The target is a DUF6573 family protein from the Bacillus cereus group.

Target sequence: MNSLFGPAIHTYTRAEAIADGSLIDISNTAKEAGITIPIAITKRVFDFMVDNESEKDPVAMDWKTYDICSMLVYAAKRLPGNSEMLYPIVRICNGEESNVNLKATILGGDNGEPVFTVSLPDED

Starting antibody Fv, numbered sequentially along each chain: VH: EVQLVESGGGLVQPGGSLRLSCAASGFTSRYDVYHWVRQAPGKGLEWVAGIFTYPDDTYYADSVKGRFTISADTSKNTAYLQMNSLRAEDTAVYYCAREERYPGKRYDYWGQGTLVTVSS VL: DIQMTQSPSSLSASVGDRVTITCRASQFGIFTTPAWYQQKPGKAPKLLIYGTDSLQSGVPSRFSGSGSGTDFTLTISSLQPEDFATYYCQQSSGDYYTFGQGTKVEIK

Modelled complex:
Amino acid sequence: MNSLFGPAIHTYTRAEAIADGSLIDISNTAKEAGITIPIAITKRVFDFMVDNESEKDPVAMDWKTYDICSMLVYAAKRLPGNSEMLYPIVRICNGEESNVNLKATILGGDNGEPVFTVSLPDED
Amino acid sequence: EVQLVESGGGLVQPGGSLRLSCAASGFTSRYDVYHWVRQAPGKGLEWVAGIFTYPDDTYYADSVKGRFTISADTSKNTAYLQMNSLRAEDTAVYYCAREERYPGKRYDYWGQGTLVTVSS
Amino acid sequence: DIQMTQSPSSLSASVGDRVTITCRASQFGIFTTPAWYQQKPGKAPKLLIYGTDSLQSGVPSRFSGSGSGTDFTLTISSLQPEDFATYYCQQSSGDYYTFGQGTKVEIK
Repeated sequence: MNSLFGPAIHTYTRAEAIADGSLIDISNTAKEAGITIPIAITKRVFDFMVDNESEKDPVAMDWKTYDICSMLVYAAKRLPGNSEMLYPIVRICNGEESNVNLKATILGGDNGEPVFTVSLPDED
Repeated sequence: EVQLVESGGGLVQPGGSLRLSCAASGFTSRYDVYHWVRQAPGKGLEWVAGIFTYPDDTYYADSVKGRFTISADTSKNTAYLQMNSLRAEDTAVYYCAREERYPGKRYDYWGQGTLVTVSS
Repeated sequence: DIQMTQSPSSLSASVGDRVTITCRASQFGIFTTPAWYQQKPGKAPKLLIYGTDSLQSGVPSRFSGSGSGTDFTLTISSLQPEDFATYYCQQSSGDYYTFGQGTKVEIK
């Protein structure tokens, strides 16, 4: 007697995305900004906002990461109840400042727990 | 290097008005977060108001909403608290506090406080 | 609106004692990560702990914070003479920036 379904299809998990670098876990920095649930940024956000200088400076990268978190907290307090929102932030790259938007999404994690993902507005 | 100096406190009658100032030095002004926190004699700390200078937005404790207005002048590195319709329960030491967002470490800086007494 | 309730309101302790102060938030929030402040008479408050358990720069390691959900603690592992003060928890994020009522730590 054969099953109507083949072997289980492996589902690409949030844990795997963090392990392969598609998502960068920023939850430790987020705690400092007052976020109590897991949060990650996409690789595109990391490259665009955090690791965007020709000379890497870990202190500056931590600071840019913190700012992503603190601006999310501010925006979420003003727009409660949305599962997806855009929020403004200043991007600093090689001394140049520009106003950009990030997208924050709250969805279920691998165990159904609420998690934040921060992405660029044009990311799916 | 980093300093916050409050001024403008004093004695005022009920129903009167007073404007507090908080002069800051040694900070960048681009992403200022200013708070006013008060402490009535012998009592605990009470948050009063806050302002982000970007995005330019303000928020208030319910006890002062509609009577107090927080503002900032980034060109002068100064925050203000306009207090109208003052009441006896507004009597307190008023502290200015400022959070510097850049670089990445959160600092919480406080001034020395300025006394406001609301009494006939 | 989130209220922060501290316990105890006062305590007496000796130098070298382990002191624990608790703070309870009135409701759970994904942004409820309290800060802890120390205040001595006639002085402005001083930040000790932020984000529930992060030690502020320049604060002695005998101070620690912990907690989750609605229940949070500040611990002083070995009380020193300069630690006799009033301690406040504060909601560091959320709709309200609210302080607990304070806990006075007195000698003996």

All structures and outcomes here are computed predictions, not laboratory measurements.

## Round 1

The mutations are VH R101->K/Y102->Q/P103->E and VL T32->P. VH R101 salt-bridges target D67 and hydrogen-bonds to W63, which VH P103 rests against and VH Y102 grazes. VL T32 brushes target G34 and T36.

So edited, the binder is predicted to bind less strongly. No reliable pose emerges, so the cause is unclear, and the starting design stays.

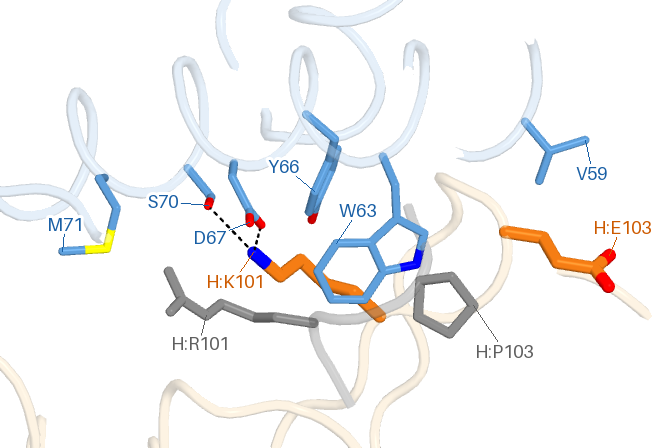
VH R101->K/P103->E near target W63 and D67, with old side chains gray, new ones orange and target residues blue. Throughout, dashed lines are the polar contacts of just the one model drawn; the description keeps to bonds found in a majority of the models.

## Round 2

Next come VH P55->F/P103->G/K105->G and VL G94->L. VH P55 grazes target M71, VH P103 lies against W63, and VL G94 brushes K77. VH K105 has no lasting contact.

This variant likely ranks above the starting design and becomes the working design. VH F55 packs against target M71, Y74 and P88, and VL L94 against K77. VH G103 sits lightly near target A33 and V73, while VH Y31 gains contact with D67 and M71. Added nonpolar contact plausibly helps, though no mutation is tested alone.

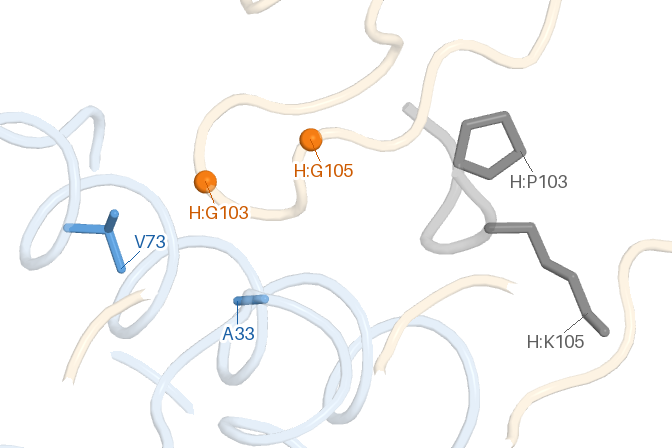
VH P103->G/K105->G with target A33 and V73, the old binder overlaid on the new pose.

## Round 3

VH Y54->S/D57->R alters CDR-H2, where VH Y54 covers target V90 and VH D57 hydrogen-bonds to target Y74.

The pair is a large predicted loss, gives no dependable pose and is dropped. Serine offers valine little surface, and arginine may repel nearby target R78.

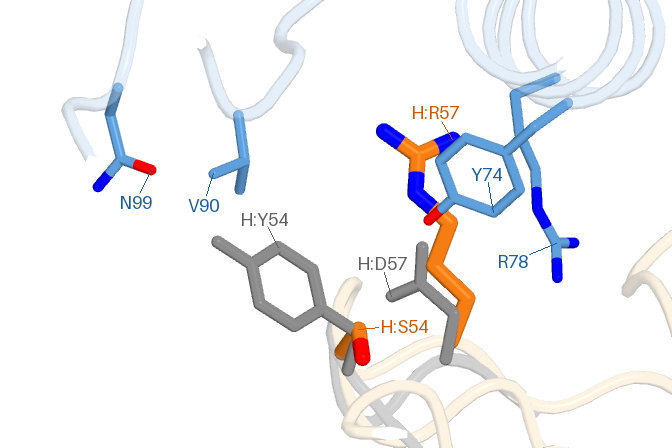
VH Y54->S/D57->R overlaid on the earlier pose, with target Y74, R78 and V90.

## Round 4

VH Y107->L, in CDR-H3, and VL S54->K, in CDR-L2, replace residues without steady target contacts.

Predicted binding improves, and both are kept. VL K54 reaches target K31 and E32, and VL D95 gains a salt bridge to K77. VH L107 stays off the target. Lysine beside a glutamate is a plausible benefit, but an indirect contribution from the leucine remains possible.

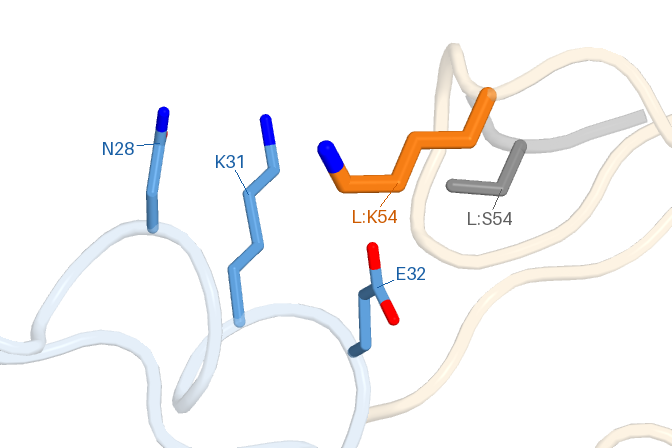
VL S54->K beside target N28, K31 and E32.

## Round 5

VH R101->Y/Y102->T changes CDR-H3. VH R101 lies along target W63 and Y66 and pairs with D67. VH Y102 packs against target V73 and Y74, with a backbone hydrogen bond to S70.

The edited binder is expected to bind far less strongly and is set aside. Its pose is unresolved, but removing both a charge partner and a broad ring probably weakens the hold on this helix.

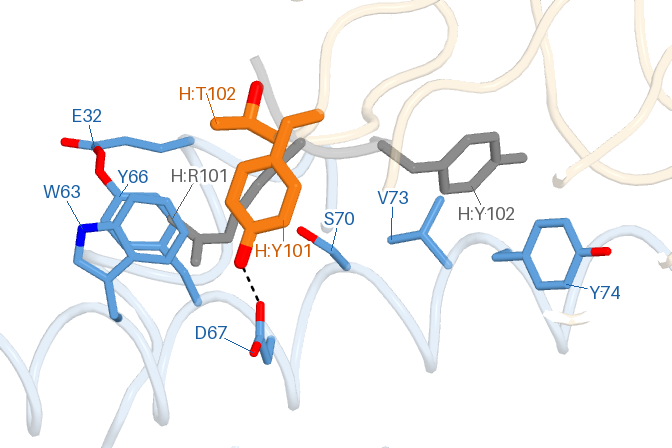
VH R101->Y/Y102->T with target W63, D67, S70 and Y74.

## Round 6

In VH R30->G/Y102->H, the CDR-H1 arginine being replaced touches target V90 and salt-bridges E97. The tyrosine covers target V73 and Y74.

The variant likely ranks below the working design, which stands. VH G30 loses the arginine's contacts. VH H102 hydrogen-bonds to target S70 but packs on M71 instead, and VH R101 loses its bridge to D67. The lost charge pairs may outweigh the new hydrogen bonds.

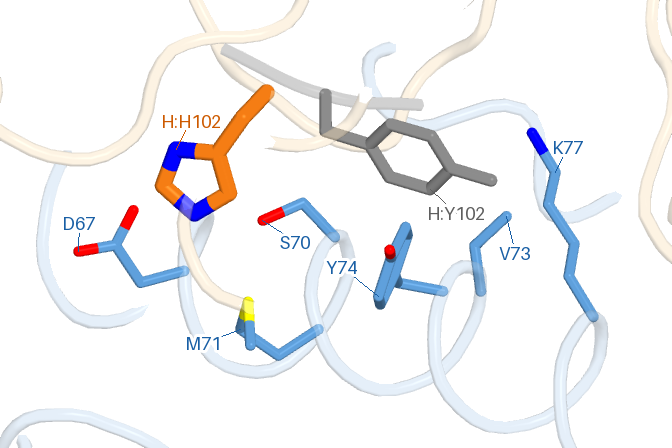
VH Y102->H with target S70, M71, V73 and Y74.

## Round 7

This round combines VH Y102->F/G103->Q with VL G29->N/T33->S. VH Y102 contacts target S70, V73 and Y74, and VH G103 skims A33 and Y66. In CDR-L1, VL G29 grazes target T36 and VL T33 rests on G34.

The set is a large computed loss and is discarded. No trustworthy pose explains it, though replacing glycines may crowd or strain the loops.

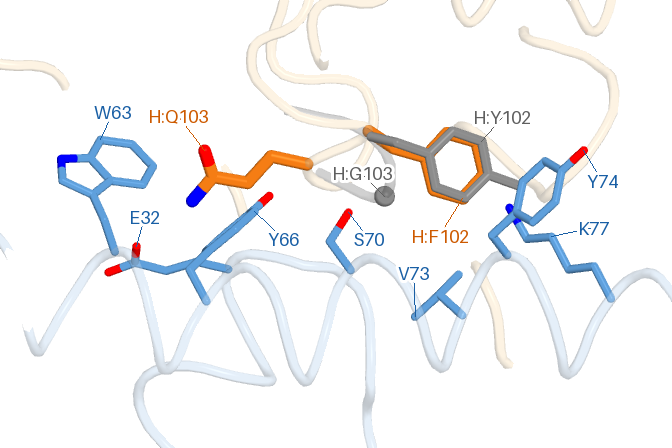
VH Y102->F/G103->Q overlaid on the earlier pose, with target Y66, V73 and Y74.

## Round 8

VH R30->M/G103->T replaces the partner of target E97 and V90, along with the glycine skimming A33 and V73.

Predicted binding falls, and neither is kept. VH M30 still touches target V90 but cannot form the salt bridge. VH T103 makes only glancing contacts, while VH Y102 loses its bond to target S70 and VL D95 its bridge to K77. The branched threonine may displace the loop.

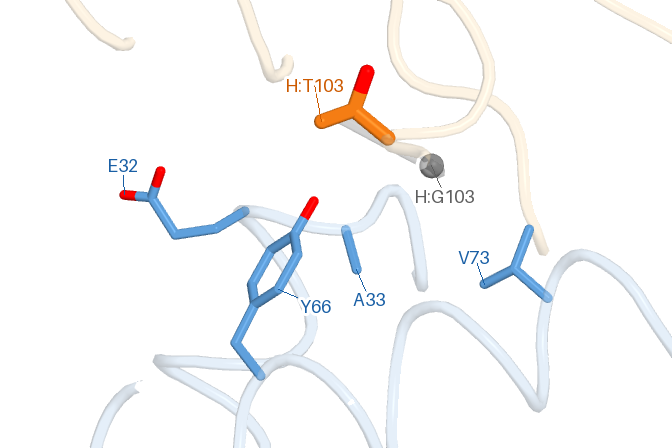
VH G103->T near target E32, A33, Y66 and V73.

## Round 9

VH R30->M returns, now with VL Y50->N. The arginine pairs with target E97, and the framework tyrosine lies against target E32.

This binder is modelled to bind less strongly, so the working design stays. VH M30 retains only target V90, and VL N50 loses contact. VH R101 trades target D67 for E32 and D62. Hydrophobic contact with V90 apparently cannot make up for these changes.

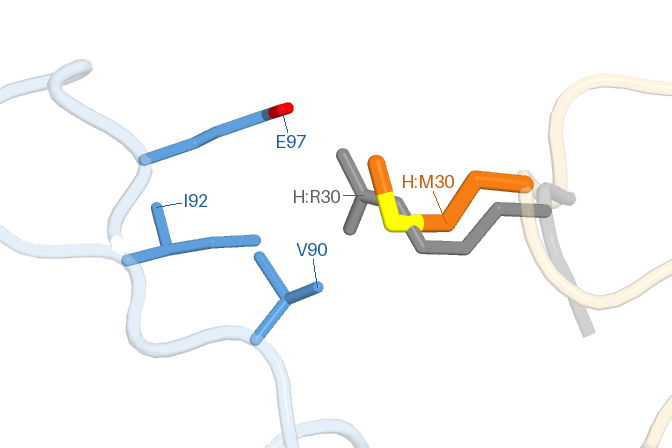
VH R30->M with target V90, I92 and E97.

## Round 10

The mutations are VH Y31->N/Y102->K. VH Y31 packs against target D67 and M71 and hydrogen-bonds to the V90 backbone. VH Y102 covers target V73 and Y74.

The variant likely ranks far below the working design and is dropped. VH N31 loses contact, and VH K102 turns to target Y66 and D67, salt-bridging the latter. A new charge pair seems a poor exchange for the packing of both rings.

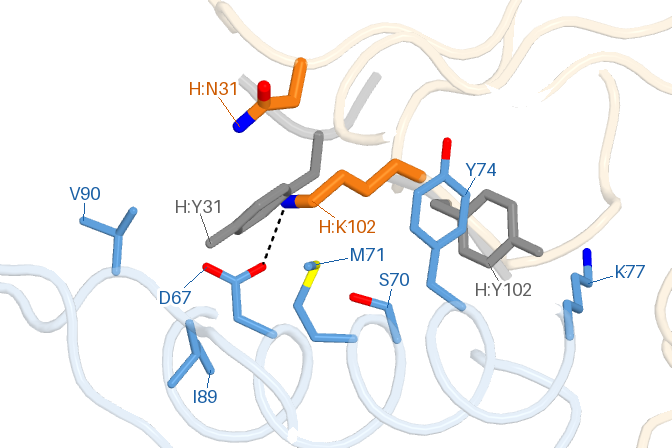
VH Y31->N/Y102->K with target D67, M71, Y74 and V90.

## Round 11

VH D57->P/G103->T replaces an aspartate that bonds to target Y74 and R78, and the glycine near target A33.

This is a large predicted loss, with no settled pose, and is not kept. Round 8 shares the threonine and suffers less, which tentatively implicates proline: it lacks the aspartate's charge and constrains the backbone.

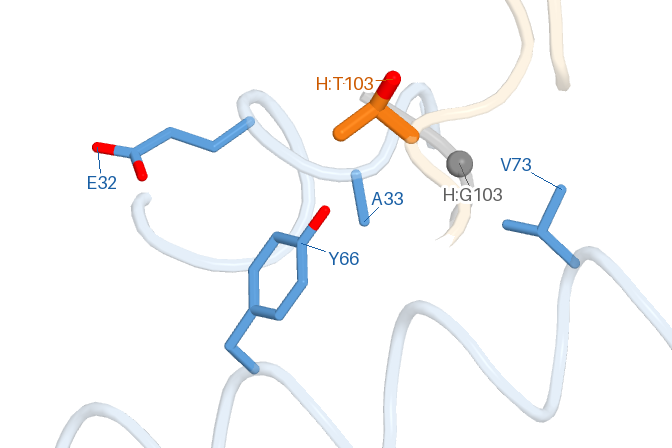
VH G103->T beside target E32, A33, Y66 and V73.

## Round 12

VH Y31->D/R101->Y changes both residues touching target D67. The tyrosine also reaches target M71 and V90, and the arginine W63 and Y66.

Computed binding drops sharply, and the working design stands. VH D31 makes no steady contact, and VH Y101 keeps only target Y66. VH R30 and Y54 also leave target V90, suggesting that the neighboring loops loosen too.

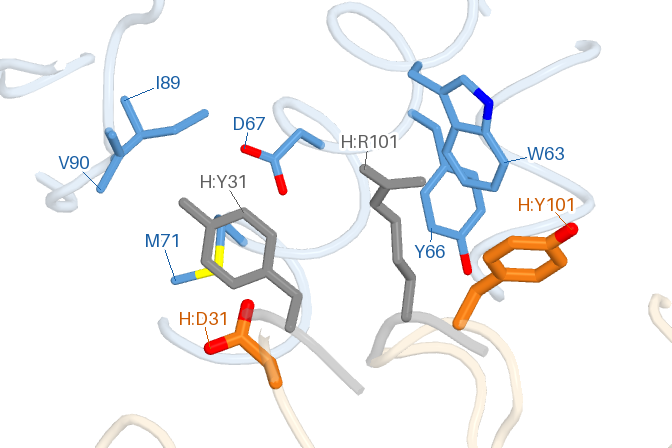
VH Y31->D/R101->Y with target Y66, D67, M71 and V90.

## Round 13

VH Y31->D/Y34->M again replaces the ring on target D67 and M71, plus a CDR-H1 tyrosine without lasting target contact.

The binder is expected to bind less strongly and is set aside. VH M34 stays off the target. VH D31 sits close to target D67, and VH R101 loses its salt bridge there. Lost ring packing, compounded here by charge repulsion, is the likely cause.

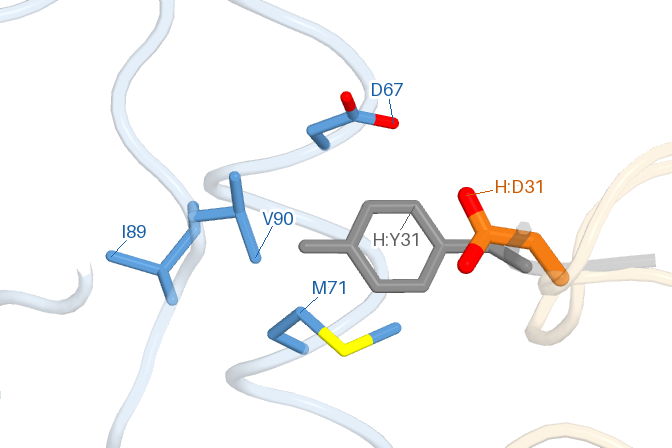
VH Y31->D near target D67, M71 and V90.

## Round 14

VH T53->P, in CDR-H2, and VL P34->Y, in CDR-L1, change residues that make no steady target contact.

The variant likely ranks above the working design and replaces it. Neither new residue engages the target. VL G29 regains a backbone hydrogen bond to target T36, while VH R101 loses one to Y66. These contacts do not explain the gain, which may reflect loop shape.

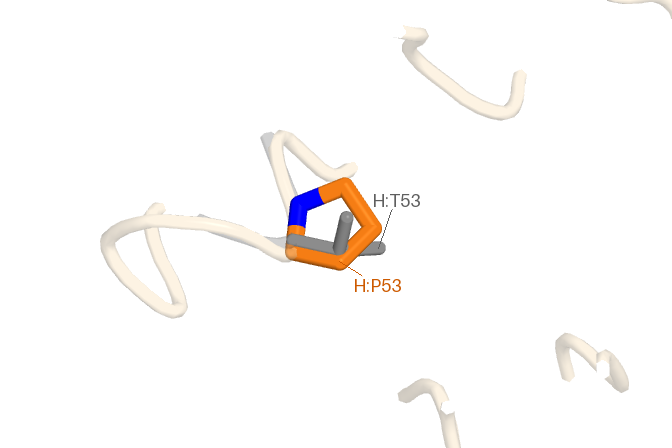
VH T53->P, with no target residue close enough to draw.

## Round 15

In VH F55->I/R101->F, the old phenylalanine rests on target Y74. The arginine lies against target W63 and Y66 and pairs with D67.

The pair is a large predicted loss and is discarded. No reliable pose forms, but VH F101 cannot pair with an aspartate, and VH I55 lacks a flat face for target Y74.

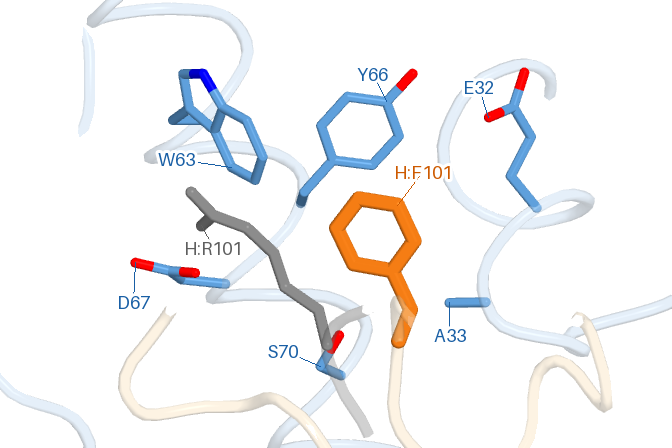
VH R101->F with target W63, Y66 and D67.

## What the predictions favor

The best design comes from round 14 and carries VH T53->P/P55->F/P103->G/K105->G/Y107->L and VL P34->Y/S54->K/G94->L. It is predicted to bind far better than the starting design, with moderate confidence in its interface.

Final sequence: VH: EVQLVESGGGLVQPGGSLRLSCAASGFTSRYDVYHWVRQAPGKGLEWVAGIFPYFDDTYYADSVKGRFTISADTSKNTAYLQMNSLRAEDTAVYYCAREERYGGGRLDYWGQGTLVTVSS VL: DIQMTQSPSSLSASVGDRVTITCRASQFGIFTTYAWYQQKPGKAPKLLIYGTDKLQSGVPSRFSGSGSGTDFTLTISSLQPEDFATYYCQQSSLDYYTFGQGTKVEIK

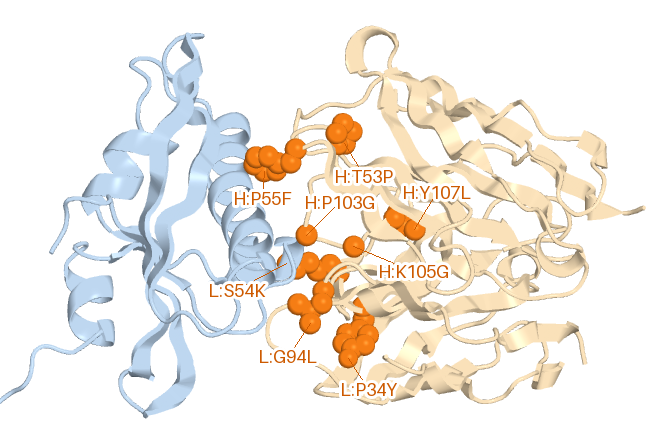
The final complex, with the target pale blue, the binder pale orange and changed side chains as orange spheres.

Every round changes several residues, so individual preferences are inferences. The predictions favor aromatic side chains along the target helix from W63 to R78: VH Y31, F52, F55 and Y102 cover M71, V73 and Y74. VH Y54 covers target V90, and VL L94 offers nonpolar contact to K77. VL F31 packs among target I35, V73, A76 and F116, while the neighboring CDR-L1 backbone hydrogen-bonds to G34 and T36.

Complementary charges surround this packing. Arginines at VH 30 and 101 meet target E97 and D67, and VL K54 meets E32. Aspartates at VH 57 and VL 95 serve target R78 and K77, and VL D53 pairs with K31.

The predictions disfavor variants that remove the VH 30 or 101 arginine or the VH 57 aspartate, replace the tyrosines at VH 31 or 102, enlarge VH G103, or place an acid beside target D67.